# Reading a Toxin's Surface: Substitutions in a Small Helical Binder

The target was a type II toxin-antitoxin system toxin of the PemK/MazF family, from Actinomycetota. The chosen site poses a mixed chemical problem. Part of it is greasy and aromatic, rich in phenylalanine and proline, and asks for nonpolar partners. Around that lie arginines, a lysine and exposed strand backbone, which are costly to bury unless something satisfies their charge or hydrogen bonds. A binder must serve both.

Target sequence: MASTDEIWLTDFGEPYPGEPAWHRPSLVIGPPDTFGLSFPFVVLLPMTTTSRGLSIHIEVEPSVDNGLDETSYVQCELIRSVNAQRLTHLLGSIETHLSVQVKEVVRTILGY

Starting binder sequence: SKAEKELYKAMKEAAKKAIKLIKKGEVTREKVIKLGQKVFKVFQKGGDADDPKVQDFMLFIGLILLMLQ

Modelled complex:
């Protein structure tokens, strides 16, 4: 049962172009808890270790709290809703100041 | 399938209502939650959480709720 700001190892099935692996960390930005505990969807942002220098990618340094193994980038433009069963392992939680930055980028991408 | 067609119809109707509320400036979290709950009840009859059309609808609802925080 995933919560906002958690980072989960996620099984994406078919690889996206430019992605090196089937399993990738993802930042959960919105389980709609208001729909009950059996609600099977989460809204997430994939993460990559590939630096592309984009302002819409948020850099996250590994920490004990977030559970990442190496510097990673939140790909805010790749927002999606997935079956929660694709979340396989909780890695940790993103730092609050980075969560704020991520939400600001998402709002900007949506035109707010 | 019959359950799948019922779900797609419910999602289409809910999306139309949500867009209408947004265009009128009348959208609220309560109204969007109600629309999402109505569709989720239909989903529980036999929906597929891996169906991209269902995932897109839930993303749409989730994004509206995020913006209305």
């Amino acid at each position: 049962m995933a919560s906002t700001d958690e980072i989960w190892l996620t099984d994406f099935g078919e690889p996206y172009p430019g992605e090196p692996a089937w399993h990738r960390p993802s930042l959960v930005i919105g389980p709609p808890d208001t729909f009950g505990l059996s609600f099977p969807f989460v809204v997430l942002l994939p993460m990559t270790t590939t630096s592309r220098g984009l302002s819409i990618h948020i850099e996250v340094e590994p920490s004990v709290d977030n559970g990442l193994d190496e510097t990673s980038y939140v790909q805010c433009e790749l927002i999606r809703s997935v079956n929660a069963q694709r979340l396989t392992h909780l890695l940790g939680s993103i730092e609050t100041h980075l969560s704020v930055q991520v939400k600001e980028v998402v709002r900007t991408i949506l035109g707010y | 399938s019959k359950a799948e067609k019922e779900l797609y119809k419910a999602m289409k109707e809910a999306a139309k209502k949500a867009i209408k509320l947004i265009k009128k400036g009348e959208v609220t979290r309560e109204k969007v939650i109600k629309l999402g709950q109505k569709v989720f009840k239909v989903f529980q009859k036999g929906g597929d959480a891996d169906d991209p059309k269902v995932q897109d609808f839930m993303l749409f609802i989730g994004l509206i709720l995020l913006m209305l925080q």

The binder was a 69-residue helical miniprotein. Its helix 2 lay near target residues T34, F35, F39 and P40. Helix 3 ran past F41, V43, I79 and S81 towards R107 and L110, and the loop between them faced N83 and R86. Every structure and binding effect described here was computed, and only experiments could confirm them.

Each mutant was built on the incumbent, the best design so far, and compared with it.

## 1. D50W and L66F

With D50W and L66F in place, binding to the target was predicted to be stronger than for the incumbent. D50, in the binder's loop, had hydrogen-bonded to N83 and formed a salt bridge with R86. W50 gave up both and lay against N83, Q85 and R86. In helix 3, L66 had made a backbone hydrogen bond to R107, whereas F66 packed against K103 and V106. Larger aromatic surfaces may have compensated for the lost polar contacts, but the two effects cannot be separated. Both substitutions were carried forward.

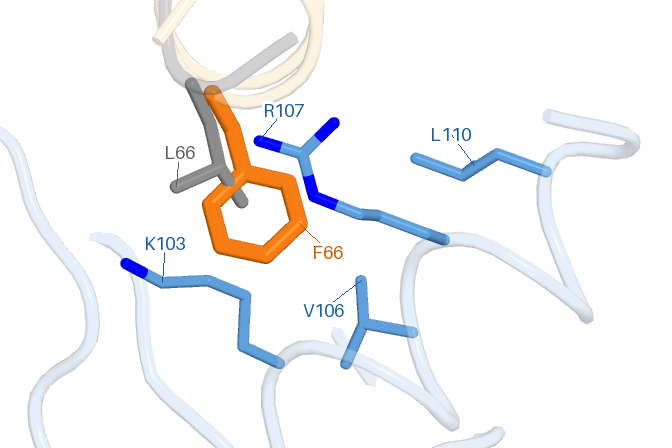
L66F beside target residues K103, V106, R107 and L110, with the old side chain in gray, the new one in orange and the target's residues in blue. Only one of the repeated predictions is pictured each time, with dashes for its possible hydrogen bonds; some don't hold up in repeat predictions, and the text doesn't count them.

## 2. F40Y and M58F

Against the target, F40Y and M58F together made for a better predicted binder. F40, in helix 2, had packed on F39 and P40. Y40 kept those contacts and its side chain added a hydrogen bond to the backbone of S38. In helix 3, residue 58 touched F39 and F41 both before and after. A plausible reason is that tyrosine added a polar contact without losing its aromatic ones, though M58F may have contributed too. The incumbent now included Y40 and F58.

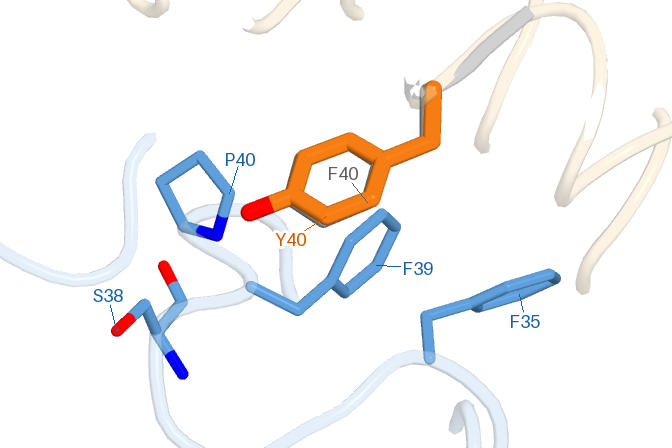
F40Y beside target residues F35, S38, F39 and P40.

## 3. F66M

With F66M, the predicted affinity of the binder for the target stayed about where it was. F66 had rested on I29, K103 and V106; M66 kept only I29. Nearby, L59 gained a contact with I79 while Q55 lost one with S81. Methionine is also large and nonpolar, which may be why the exchange cost so little. The incumbent kept F66.

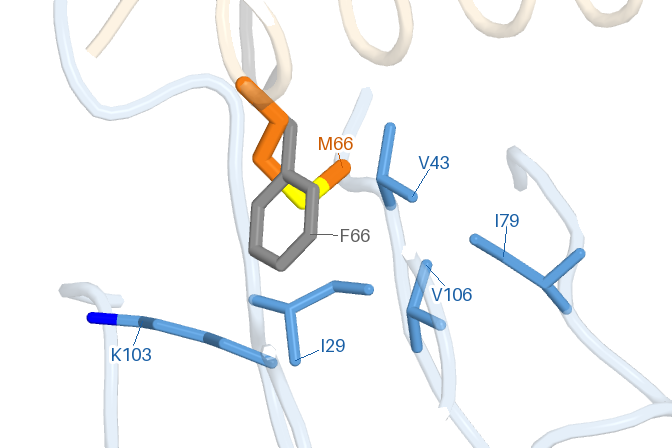
F66M beside target residues I29, V43, I79, K103 and V106.

## 4. A49L and Q69Y

Taken together, A49L and Q69Y appeared to disfavor binding strongly, according to the predictions. A49 sat in the loop, tucked against P40, F41 and N83, while Q69, at the chain's end, had only grazed K103. The model could place neither new side chain with confidence. Leucine is bulkier than alanine and may not have fitted that spot, but this pair alone cannot say which substitution did the harm. The incumbent stood.

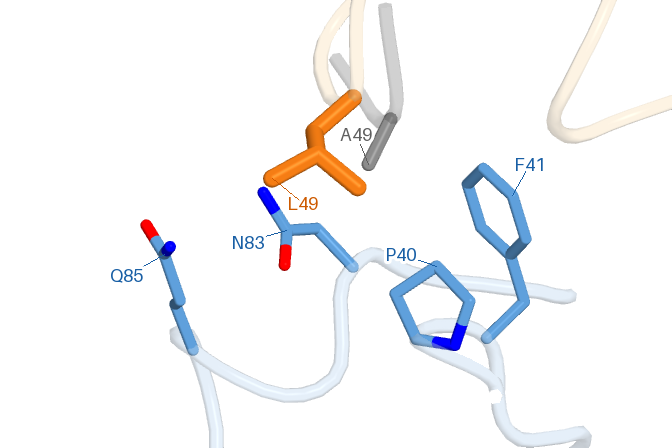
A49L beside target residues P40, F41, N83 and Q85.

## 5. A49L and L63I

With A49L and L63I in place, binding was predicted to be much weaker than for the incumbent. L49 still touched P40 and N83 but lost F41. I63, in helix 3, kept I79 but lost L110. Contacts also disappeared between F43 and P40, and between W50 and Q85. Extra bulk at position 49 could have disturbed its surroundings, though L63I changed at the same time. Neither substitution was kept.

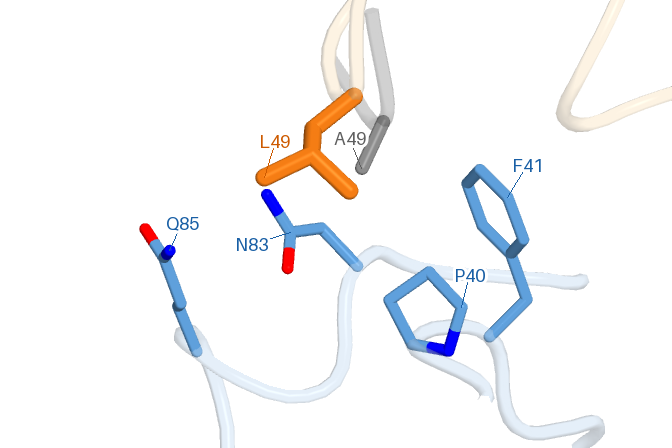
A49L, in the mutant that also carried L63I, beside target residues P40, F41, N83 and Q85.

## 6. L59I

Against the target, L59I made for a much worse predicted binder. L59 lay in helix 3, packed on V43 and S81. Isoleucine has the same number of carbons, yet the model found no reliable placement for it. Because only the branching differs, the position may be sensitive to side-chain shape as well as greasiness. The incumbent retained L59.

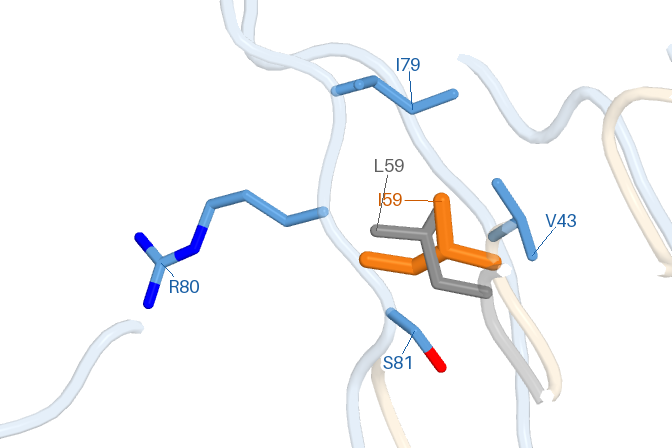
L59I beside target residues V43, I79, R80 and S81.

## 7. L59F

With L59F, the predicted affinity of the binder for the target fell sharply. This was despite a longer list of contacts: F59 reached V43, I79, R80 and S81, where L59 had touched only V43 and S81. Q55, also in helix 3, lost its packing on S81. The contacts do not account for so large a drop; phenylalanine's extra size may have strained the fit. L59 remained.

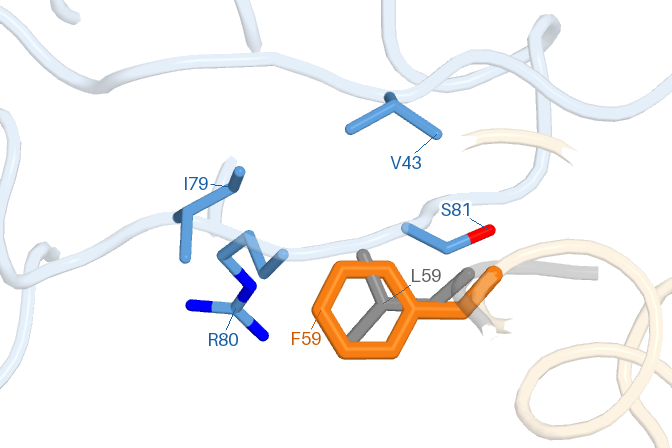
L59F beside target residues V43, I79, R80 and S81.

## 8. W50L

Taken on its own, W50L appeared to disfavor binding strongly in the predictions. W50 had covered N83, Q85 and R86 from the loop, while L50 could not be positioned with confidence. Leucine is nonpolar but smaller and lacks an aromatic ring, so it probably offered less surface to this polar, partly charged patch. The incumbent kept its tryptophan.

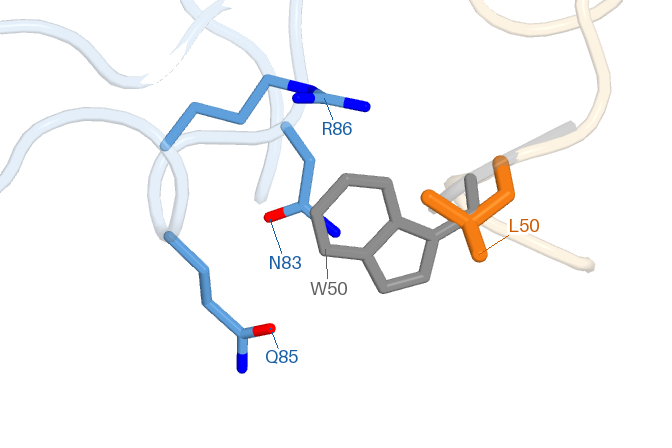
W50L beside target residues N83, Q85 and R86.

## 9. L63I and F66L

With L63I and F66L in place, binding was predicted to be about the same as for the incumbent. I63 held on to both I79 and L110. L66 gave up F66's packing on I29, K103 and V106, but its backbone hydrogen-bonded to R107. Both substitutions exchanged one nonpolar side chain for another, which may explain the small net effect, although opposing effects could also have cancelled. Neither was adopted.

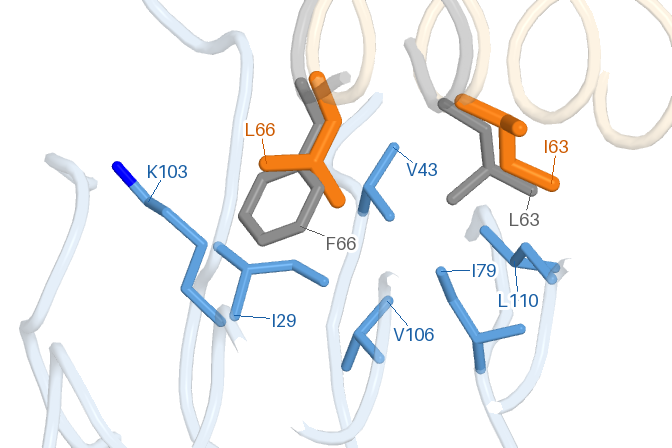
F66L and L63I beside target residues I29, V43, I79, K103, V106 and L110.

## 10. Q55S and L59S

Against the target, Q55S and L59S together made for a much worse predicted binder. In helix 3, Q55 had packed on F41 and S81 and made a backbone hydrogen bond to S81, while L59 had packed on V43 and S81. Neither serine was placed confidently. Small, polar serine is a poor substitute for leucine beside V43, a likely part of the loss, but the share due to Q55S is unknown. The incumbent was unchanged.

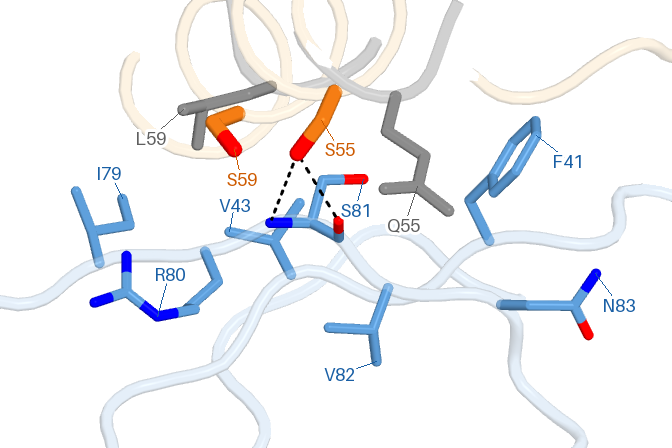
L59S and Q55S beside target residues F41, V43, I79, R80, S81, V82 and N83.

## 11. Q37N and V54F

With Q37N and V54F, the predicted affinity of the binder for the target fell sharply. Q37, in helix 2, had packed on F35, and V54, in helix 3, on F41. Both replacements lacked a trustworthy position in the model. Asparagine is shorter than glutamine and phenylalanine much larger than valine, so either mismatch in size could have contributed. The pair was dropped.

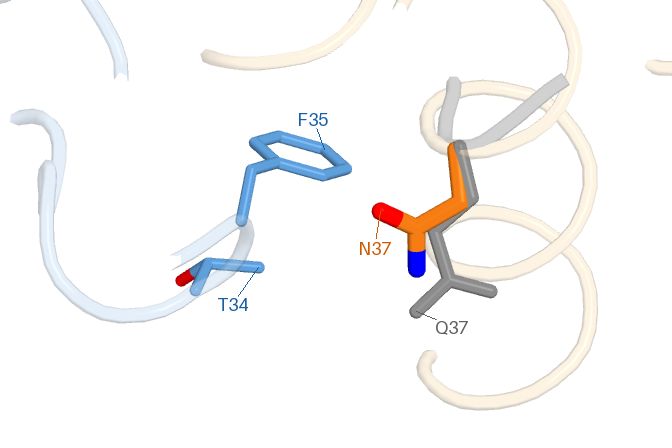
Q37N beside target residues T34 and F35.

## 12. Y40E and L63F

Taken together, Y40E and L63F appeared to disfavor binding strongly in the predictions. Y40 had packed on F39 and P40 while its side chain hydrogen-bonded to the backbone of S38; L63 had packed on I79 and L110. Neither new residue had a dependable pose. Glutamate would put a negative charge near nonpolar F39 and P40, a likely penalty, but L63F may have added its own. The incumbent kept Y40 and L63.

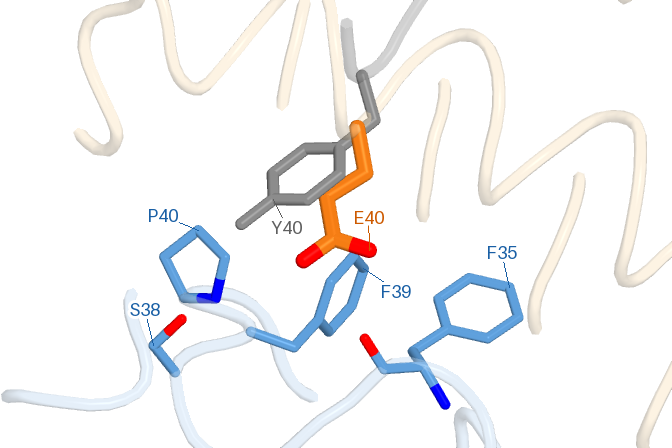
Y40E beside target residues F35, S38, F39 and P40.

## 13. G62Y

With G62Y in place, binding to the target was predicted to be much stronger than for the incumbent. G62, in helix 3, had no side chain to offer and merely skirted V43. Y62 packed on I29, G30, P31 and V43, and its side chain hydrogen-bonded to the backbone of I29. F66 also gained contact with R107, though L63 lost I79 and L65 lost F35. The likely reason is that tyrosine supplied both aromatic surface and a polar group where there had been neither. Y62 joined the incumbent.

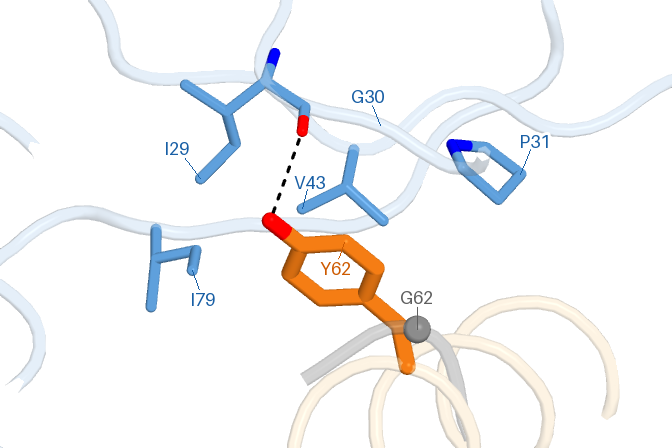
G62Y beside target residues I29, G30, P31, V43 and I79.

## 14. Y62A

Against the target, Y62A made for a much worse predicted binder. A62 retained only a marginal contact with V43, losing the packing on I29, G30 and P31 and the hydrogen bond to I29's backbone. F66 also lost L110. Alanine has neither the ring nor the hydroxyl, which probably explains the drop. Y62 stayed.

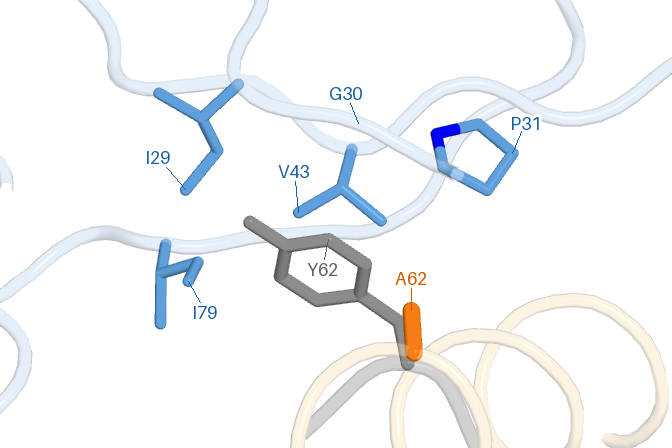
Y62A beside target residues I29, G30, P31, V43 and I79.

## 15. W50H and Y62V

With W50H and Y62V, the predicted affinity of the binder for the target fell sharply. H50 packed on N83 and hydrogen-bonded to it, but lost Q85 and R86. V62 still touched P31 and V43, without I29, G30 or the backbone hydrogen bond. Both replacements are smaller than the residues they displaced, so lost surface is a reasonable explanation, but the blame cannot be divided. The incumbent held.

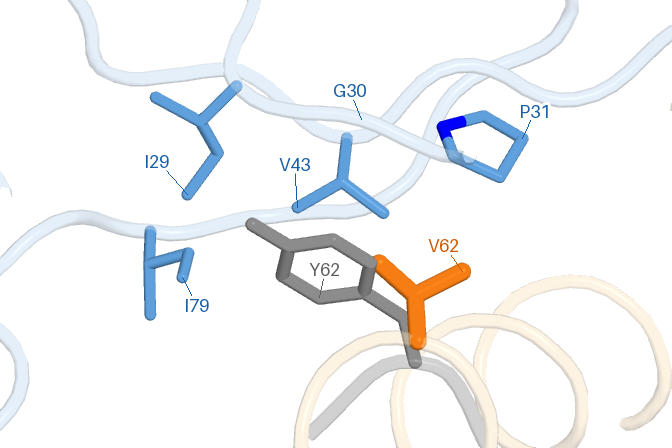
Y62V beside target residues I29, G30, P31, V43 and I79.

## 16. F58S and Q69M

Taken together, F58S and Q69M appeared to disfavor binding strongly in the predictions. F58 had packed on F39 and F41; S58 kept F41 and hydrogen-bonded to S81. At the chain's end, Q69 had made a backbone hydrogen bond to R107, which M69 lost. Losing an aromatic ring beside two phenylalanines probably hurt more than the new hydrogen bond helped, but Q69M could have contributed. Neither substitution was retained.

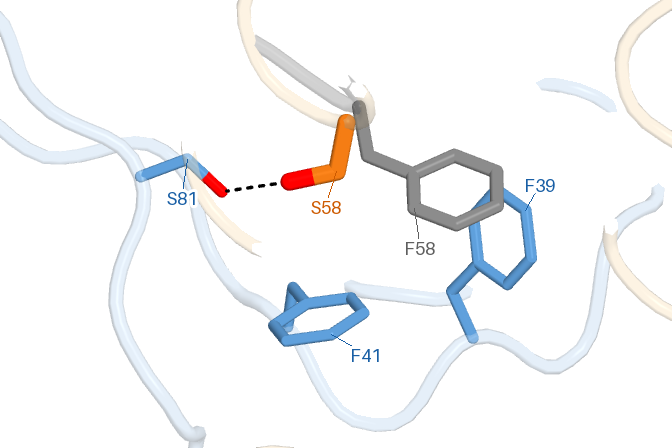
F58S beside target residues F39, F41 and S81.

## 17. F66Q

With F66Q in place, binding was predicted to be weaker than for the incumbent. F66 had packed on K103, V106, R107 and L110, with a backbone hydrogen bond to R107. Q66 only brushed R107 and L110. New contacts elsewhere, including a hydrogen bond from Q37's side chain to the backbone of T34, did not make up the difference. Glutamine is polar and probably suited V106 and L110 less well. F66 remained.

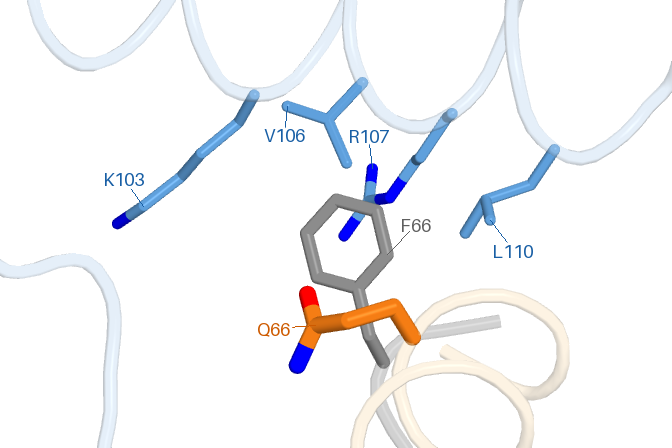
F66Q beside target residues K103, V106, R107 and L110.

## The final design

The best design was therefore the G62Y mutant, which carried F40Y, D50W, M58F, G62Y and L66F. Its binding was predicted to be far stronger than that of the starting design.

Final binder sequence: SKAEKELYKAMKEAAKKAIKLIKKGEVTREKVIKLGQKVYKVFQKGGDAWDPKVQDFFLFIYLILFMLQ

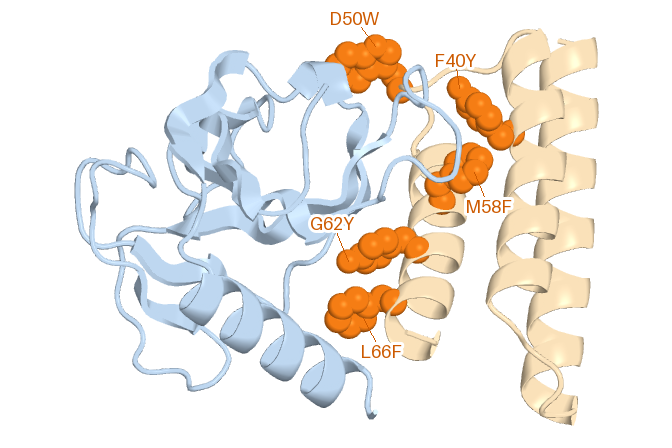
The whole final complex, with the target in pale blue, the binder in pale orange and the side chains that differ from the start shown as orange spheres.

## What this target wants from a binder

The predictions favor a large aromatic residue at binder position 62, facing I29, G30, P31 and V43. Tyrosine has the clearest support: adding it helped greatly, and cutting it back to alanine cost as much. Valine also fared badly, though alongside W50H.

Position 50 favors tryptophan over N83, Q85 and R86. Leucine alone was much worse, and histidine failed in company with Y62V. Position 59 favors leucine itself against V43 and its neighbors: isoleucine and phenylalanine each failed alone, and serine failed alongside Q55S.

Position 66 is more forgiving. It favors a sizeable nonpolar side chain, with methionine about equal to phenylalanine and leucine similar when paired with L63I; polar glutamine was worse. Facing F39, P40 and F41, aromatic residues at positions 40 and 58 look favorable, but every test there involved a second substitution.

What to avoid follows from this: shrinking the residues at 50 or 62, and altering L59 even conservatively. Enlarging A49 also looks risky, since both mutants with leucine there were much worse, though each carried another change. Finally, a longer list of contacts is no guarantee, as L59F showed.